Student: The target is a Tsi6 domain-containing protein from Agarivorans: MNYSKLSASSGLALVEFSKKNISSIEEAIYDSILAQLTFISDEAKQGRNPRTSLPKGKTFTYGVLASRNFASPEELKLKGLLDEVTSHLYPEDYQ

The starting design is a 65-residue minibinder: NSSPHSLWTFGPSEIREAIASLRRRYRRLARKVRRSDGADREIYRRELPSTAREIKRYQRVLRQQ

Predicted structure:
């Protein structure tokens, strides 16, 4: 896992999601995604794999939240920042 | 809520429902690609492989690899 790239991508996503610029996206959705990105960023900064810090059988929800709630081209551009995070969090899926 | 796990993780039953939802999303995106053009079409087209990867990832989590 490239922790430097994971930290950088999650940091960039944090900045953009913190703006809450898209009014059609519910506050609760923003807050959940921000909490997940904060956790991922903090773990990556410490050289820890965020996936192994979760309880067994649990996984992150930010991908499904974005898939369910981001539909317009503007919203999907914002989702692209999450996809970049995912590419560094699950590098085995991008081979 | 600042708890890292309580509001933003889910387990196997929720993952199964998420896979079903993502398959429906894949079909909807395929229709949007056919019905759009230009920059919008390209945005929707990029979402197809992203959605497929998400489905495969959750299927792998369920299998407990």
């Amino acid at each position: 896992m490239n922790y430097s790239k994971l930290s950088a991508s999650s940091g960039l996503a944090l900045v953009e999601f913190s703006k809450k610029n898209i009014s059609s996206i519910e506050e609760a959705i923003y807050d959940s995604i921000l909490a997940q990105l904060t956790f991922i960023s903090d773990e990556a900064k410490q050289g820890r794999n965020p996936r192994t810090s979760l309880p067994k059988g649990k996984t992150f929800t930010y991908g499904v939240l974005a898939s369910r709630n981001f539909a317009s081209p503007e919203e999907l551009k914002l989702k692209g920042l999450l996809d970049e995070v995912t590419s560094h969090l699950y590098p085995e899926d991008y081979q | 809520n600042s708890s890292p796990h309580s509001l933003w993780t889910f387990g196997p039953s929720e993952i199964r429902e998420a896979i079903a939802s993502l398959r429906r999303r894949y079909r909807r995106l395929a229709r949007k690609v056919r019905r759009s053009d230009g920059a919008d079409r390209e945005i929707y087209r990029r979402e197809l492989p992203s959605t497929a990867r998400e489905i495969k990832r959750y299927q792998r989590v369920l299998r407990q690899q």

Where do they meet?

Tutor: The binder's opening loop lies against target Q36, F39 and the stretch from L54 to T61. Its two helices cover target V64, S67, L76, K79 and the acidic end around D93. Every structure and effect on binding here is a model's prediction, with no assay behind it.

Student: What does P12A/K32H/Y44I/Y58R do? Binder Y44 rests on target L76, and Y58 on target T59 and V64.

Tutor: Predicted affinity is about the same, so the start remains the working design. I44 loses its contact, while R58 hydrogen-bonds to target T59 and the F60 backbone. Loss and gain may cancel.

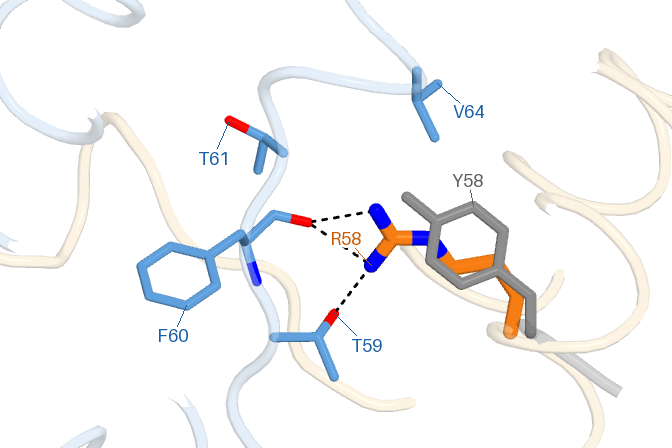
Y58R beside target T59, F60 and V64, with the old side chain gray, the new one orange and target residues blue. Only one of the repeated predictions is pictured each time, with dashes for its possible hydrogen bonds; the discussion ignores those that don't recur across predictions.

Student: And H5F/A39E/Y58N? Binder H5 sits against target F39, L54 and P55, while A39 has no steady partner.

Tutor: Predicted binding is stronger, and this becomes the working design. F5 meets the same largely hydrophobic patch, E39 forms a salt bridge with target K77, and N58 only grazes the tyrosine's former partners. The less polar ring and the charge pair could both help.

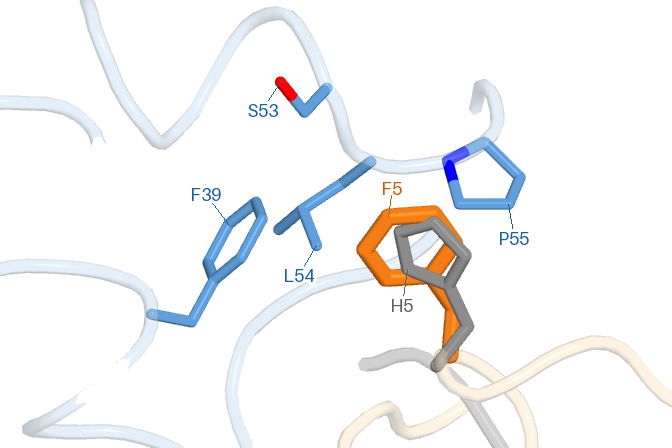
H5F beside target F39, L54 and P55.

Student: What about E17Y/S50A/R57K/V61I? S50 hydrogen-bonds to target K79 and D83, and R57 pairs with target D93.

Tutor: Predicted affinity hardly moves, and the edits are dropped. Those polar links disappear, though K57 still touches target Y90. The contacts don't explain why the losses cost so little.

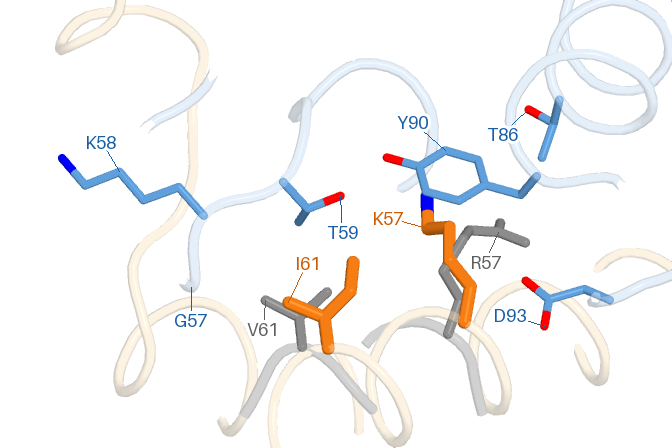
R57K/V61I near target T59, Y90 and D93.

Student: How does F10I/K32R/E54A fare? F10 contacts target T61 and V64 and pairs backbones with T59; E54 meets target G63, V64 and S67.

Tutor: Predicted affinity decreases. A54 loses contact, and the backbone bonds from binder positions 8 and 10 vanish. That probably outweighs R32's new bond to the target A71 backbone.

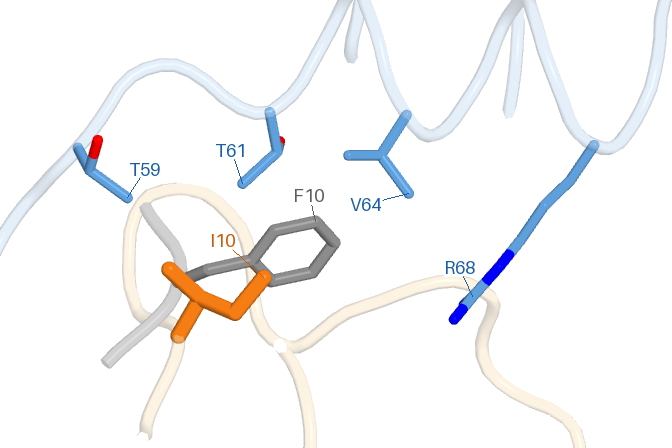
F10I among target T59, T61 and V64.

Student: Suppose the variant is F10L/R25Y/Q64N. R25 bonds to the backbone of target S67.

Tutor: Predicted binding is essentially unchanged, so the working design stands. L10 touches target T61, but the loop again loses backbone bonds. New bonds from Y25 and binder R46 to the target backbone at F70 and L76 may compensate.

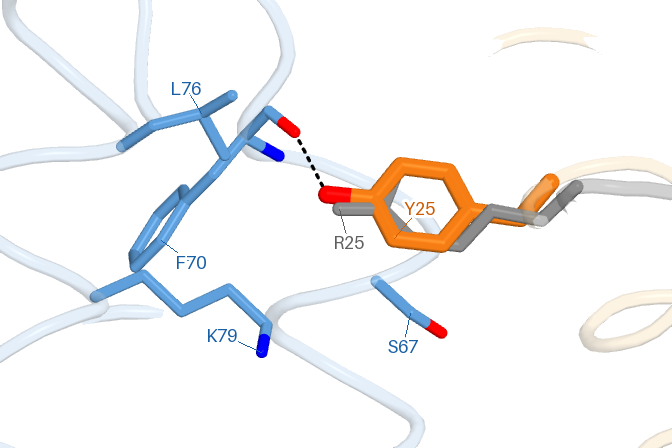
R25Y near target S67, F70 and K79.

Student: And F10I/E17P/E47G? E17 brushes target R68, while E47 lies on target L76 and forms a salt bridge with K79.

Tutor: Predicted binding is much weaker. I10 keeps its backbone bond this time, but G47 contacts nothing steadily. Proline and glycine also tend to destabilize helices, which may compound the lost charge pair.

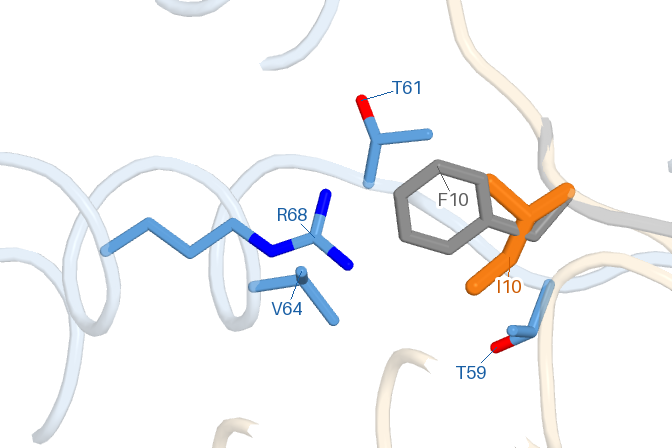
F10I beside target T59, T61 and V64.

Student: What happens with W8L/T9Y/Y44W? W8 contacts target Q36 and F39 and bonds to T61. T9 touches target K58 and T59, and Y44 target P73 and L76.

Tutor: Predicted affinity decreases. L8 gives up target F39 and T61, W44 disengages, and the bridge to target K77 goes. Y9 reaches target L54 and P55, apparently too little to offset this.

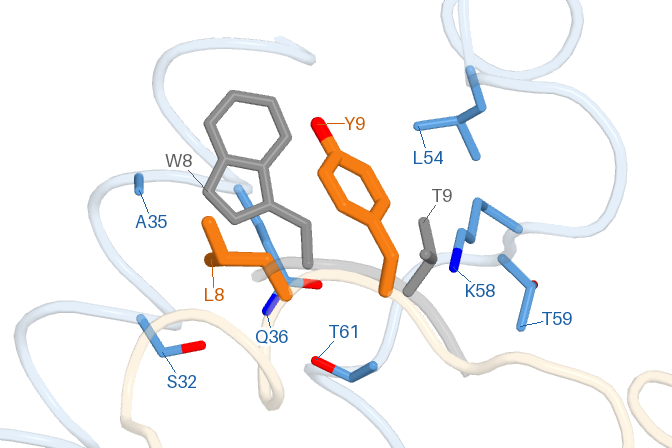
W8L/T9Y near target Q36, L54, K58 and T61.

Student: What of S21R/L22T/N58Y? S21 only skims target R68, and L22 and N58 lightly touch target V64.

Tutor: Predicted affinity decreases sharply. R21 puts a positive charge beside target R68, and although Y58 engages target V64, neighboring packing is lost. Repulsion is a plausible cause, but the edits aren't separated.

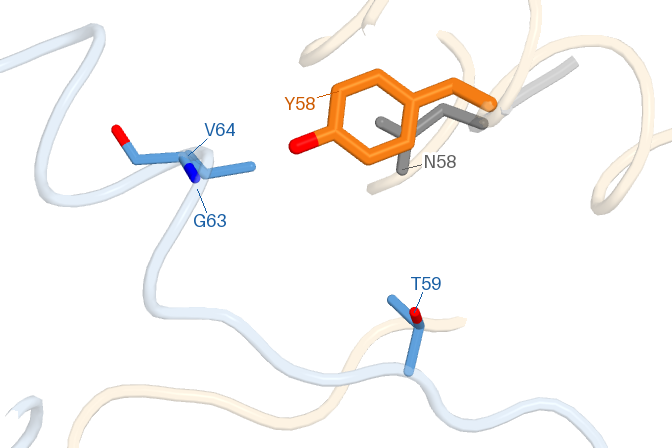
N58Y beside target T59, G63 and V64.

Student: And F10Y/I15Q/S21D? Besides revisiting F10 and S21, this changes I15, which leans on target T59.

Tutor: Predicted affinity increases, and all three edits carry forward. Q15 loses that contact, but D21 forms a salt bridge with target R68, and Y10 hydrogen-bonds to the same arginine while keeping its ring contacts. Given the previous variant, negative charge seems to suit position 21.

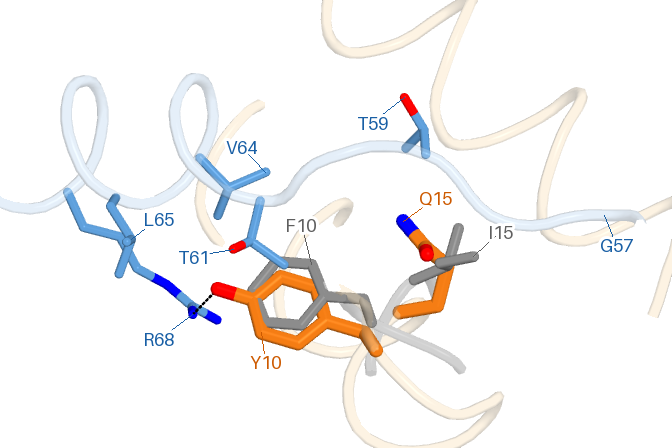
F10Y/I15Q near target T59, T61, V64 and R68.

Student: How about G11T/R25K/P49A/N58L? R25 now bonds to the target backbone at S67 and F70; the others make little or no contact.

Tutor: There is no clear change in predicted binding, so none is kept. K25 holds target S67 but lets go of F70, and L58 remains marginal. Added contacts with target G57 may balance the loss.

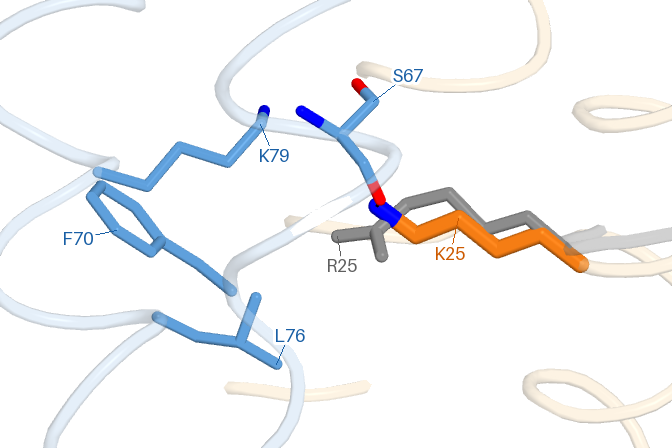
R25K beside target S67, F70 and K79.

Student: What does F5T/E14Q/A18R give? F5 covers target F39, S53 and L54, and A18 touches target V64.

Tutor: Much weaker predicted binding. T5 leaves its patch, and binder W8, T9 and Y10 each lose some packing, though R18 still meets target V64. Removing the ring may loosen the loop, and arginine may crowd it.

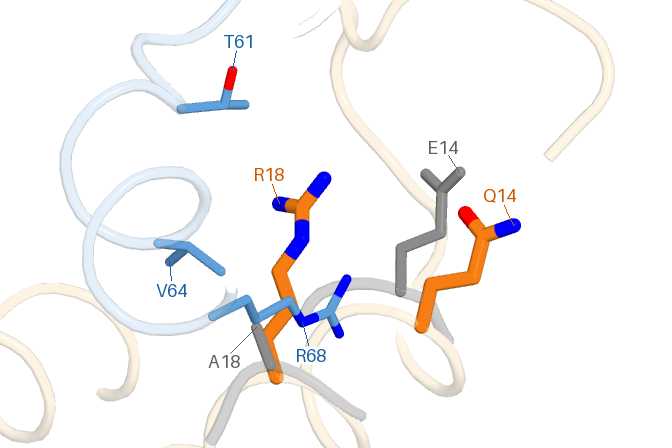
E14Q/A18R near target T61, V64 and R68.

Student: And R25K/N58L/V61A/Q65S? Binder V61 lies against target K58 and T59, and Q65 bonds to the target G57 backbone.

Tutor: Predicted binding is stronger, making this the working design. L58 settles on target V64, A61 and S65 make only glancing contact, and binder Q15 takes up a bond to target G57. R25K and N58L brought no gain in different company, so the smaller side chains at 61 and 65 may improve the fit.

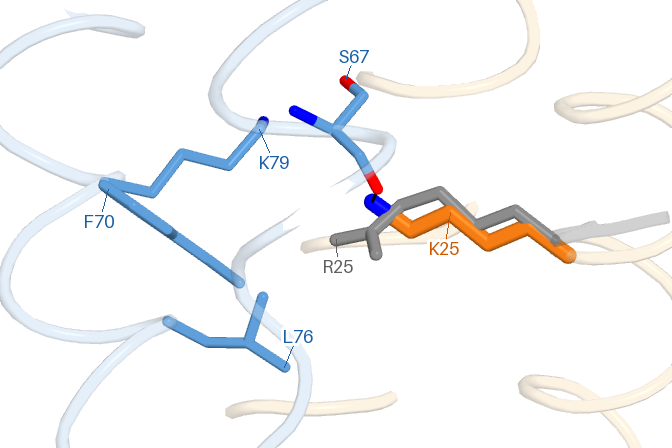
R25K near target S67, F70 and L76.

Student: What about W8F/G11S/R45E/S50A? W8 sits on target A35, Q36 and F39, and S50 still bonds to target K79 and D83.

Tutor: Predicted affinity stays level, and the working design is retained. F8 preserves the packing and the bonds to target T61, suggesting that another aromatic can serve. The serine's bonds again look dispensable.

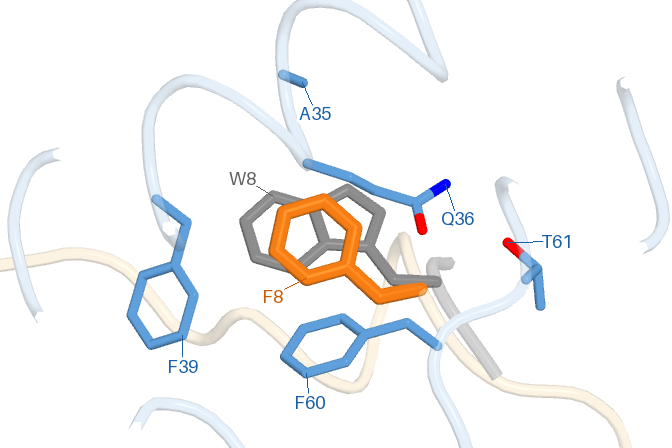
W8F among target A35, Q36, F39 and T61.

Student: How does G11K/A18V/S50D/R57V do? G11 and A18 make faint contacts, while R57 lies along target Y90 and pairs with D93.

Tutor: There is a large decrease in predicted affinity. The binder shifts, D50 faces the like charge of target D83, V57 cannot form the salt bridge, and binder W8 loses its backbone pairing. Both charge changes may contribute.

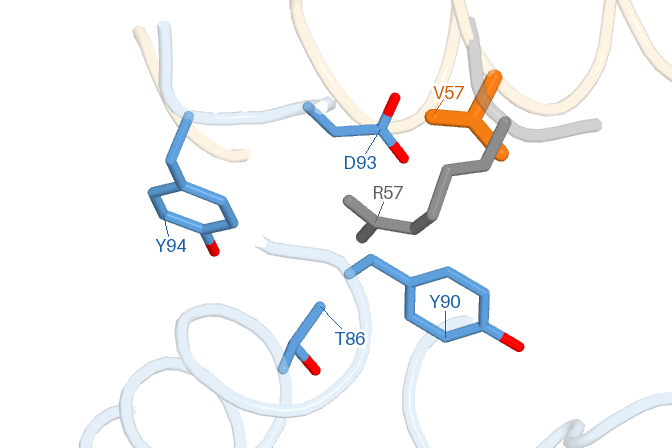
R57V beside target Y90, D93 and Y94.

Student: And G11D/E54M/R57L? Along with G11 and R57, this replaces E54, which rests on target G63 and V64.

Tutor: Predicted binding is weaker. M54 keeps those contacts, and L57 touches target T59 and Y90 but loses D93. The missing bridge may matter, although the earlier variant with R57K tolerates its loss, perhaps because lysine keeps the charge.

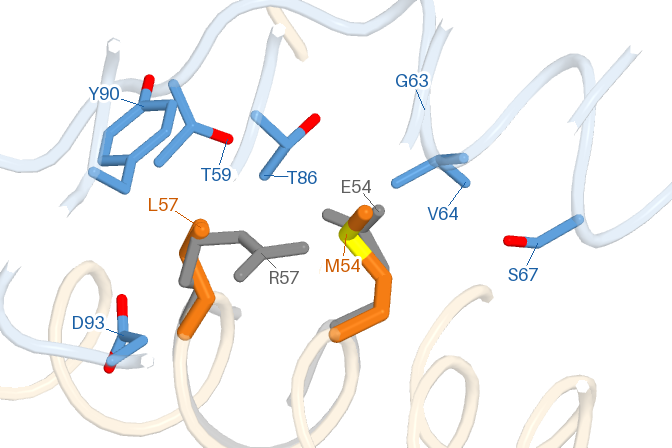
E54M/R57L near target G63, V64, Y90 and D93.

Student: What comes of W8F/G11E/R53M/R57L? R53 contacts target D93 and Y94 and bonds to the D93 backbone.

Tutor: Predicted affinity decreases. M53 keeps the packing without the bond, L57 loses the bridge, and F8 switches its backbone pairing from target T61 to T59. Binder K56 picks up target D93, but removing two arginines near that acidic end probably still hurts.

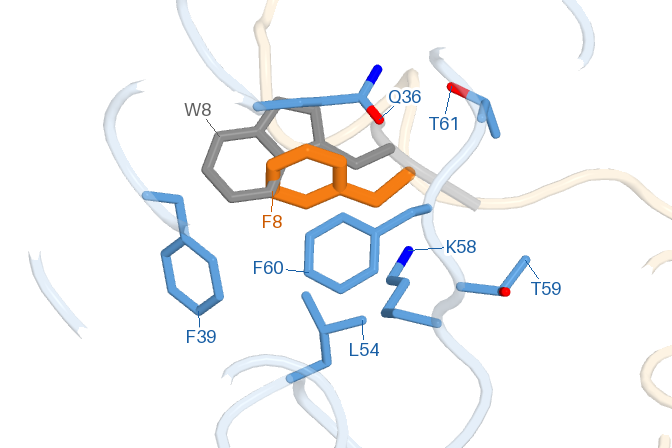
W8F beside target Q36, L54, T59 and T61.

Student: And L7V/S50E/L58I? L7 grazes target T61, S50 bonds to target K79 and D83, and L58 touches target V64.

Tutor: Predicted binding is little changed, so the edits are left out. V7 and I58 make less contact. E50 approaches target D83 but also hydrogen-bonds to Y94, so its length may make the charge easier to accommodate than aspartate's.

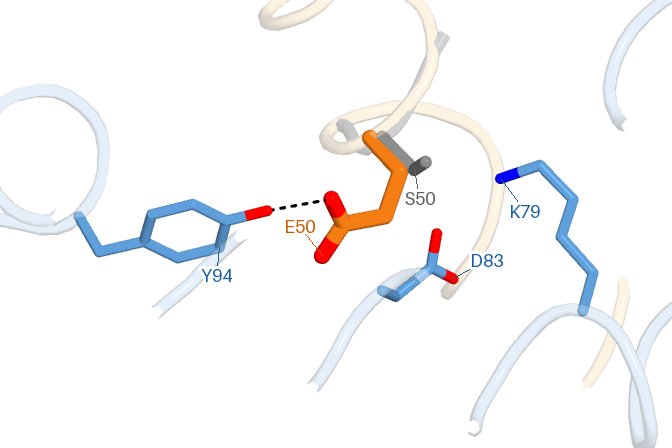
S50E among target K79, D83 and Y94.

Student: Which design comes out best overall?

Tutor: The one carrying H5F/F10Y/I15Q/S21D/R25K/A39E/Y58L/V61A/Q65S, with a confidently modelled interface and much stronger predicted binding than the start: NSSPFSLWTYGPSEQREAIADLRRKYRRLARKVRRSDGEDREIYRRELPSTAREIKRLQRALRQS

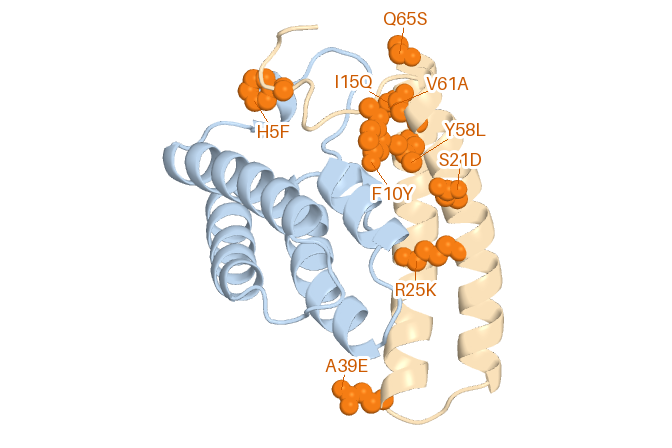
The final complex, with the target pale blue, the binder pale orange and side chains that differ from the start as orange spheres.

Student: What does this target want from a binder?

Tutor: The edits come in groups, so single positions are inferences. The predictions favor aromatics at binder positions 5, 8 and 10, covering target F39, L54 and V64, with the loop backbone bonded to target T61. They favor acids at binder 21, 39 and 47, facing target R68, K77 and K79, and positive side chains at binder 53, 57 and 60 near target E92 and D93. Between these regions, they favor keeping binder E54 against target V64, with leucine at binder 58 and small residues at 61 and 65.

Predicted binding is weaker in variants that remove the ring at binder 5 or 8, put arginine at 21 or aspartate at 50, make 57 hydrophobic, or introduce proline and glycine into the helices.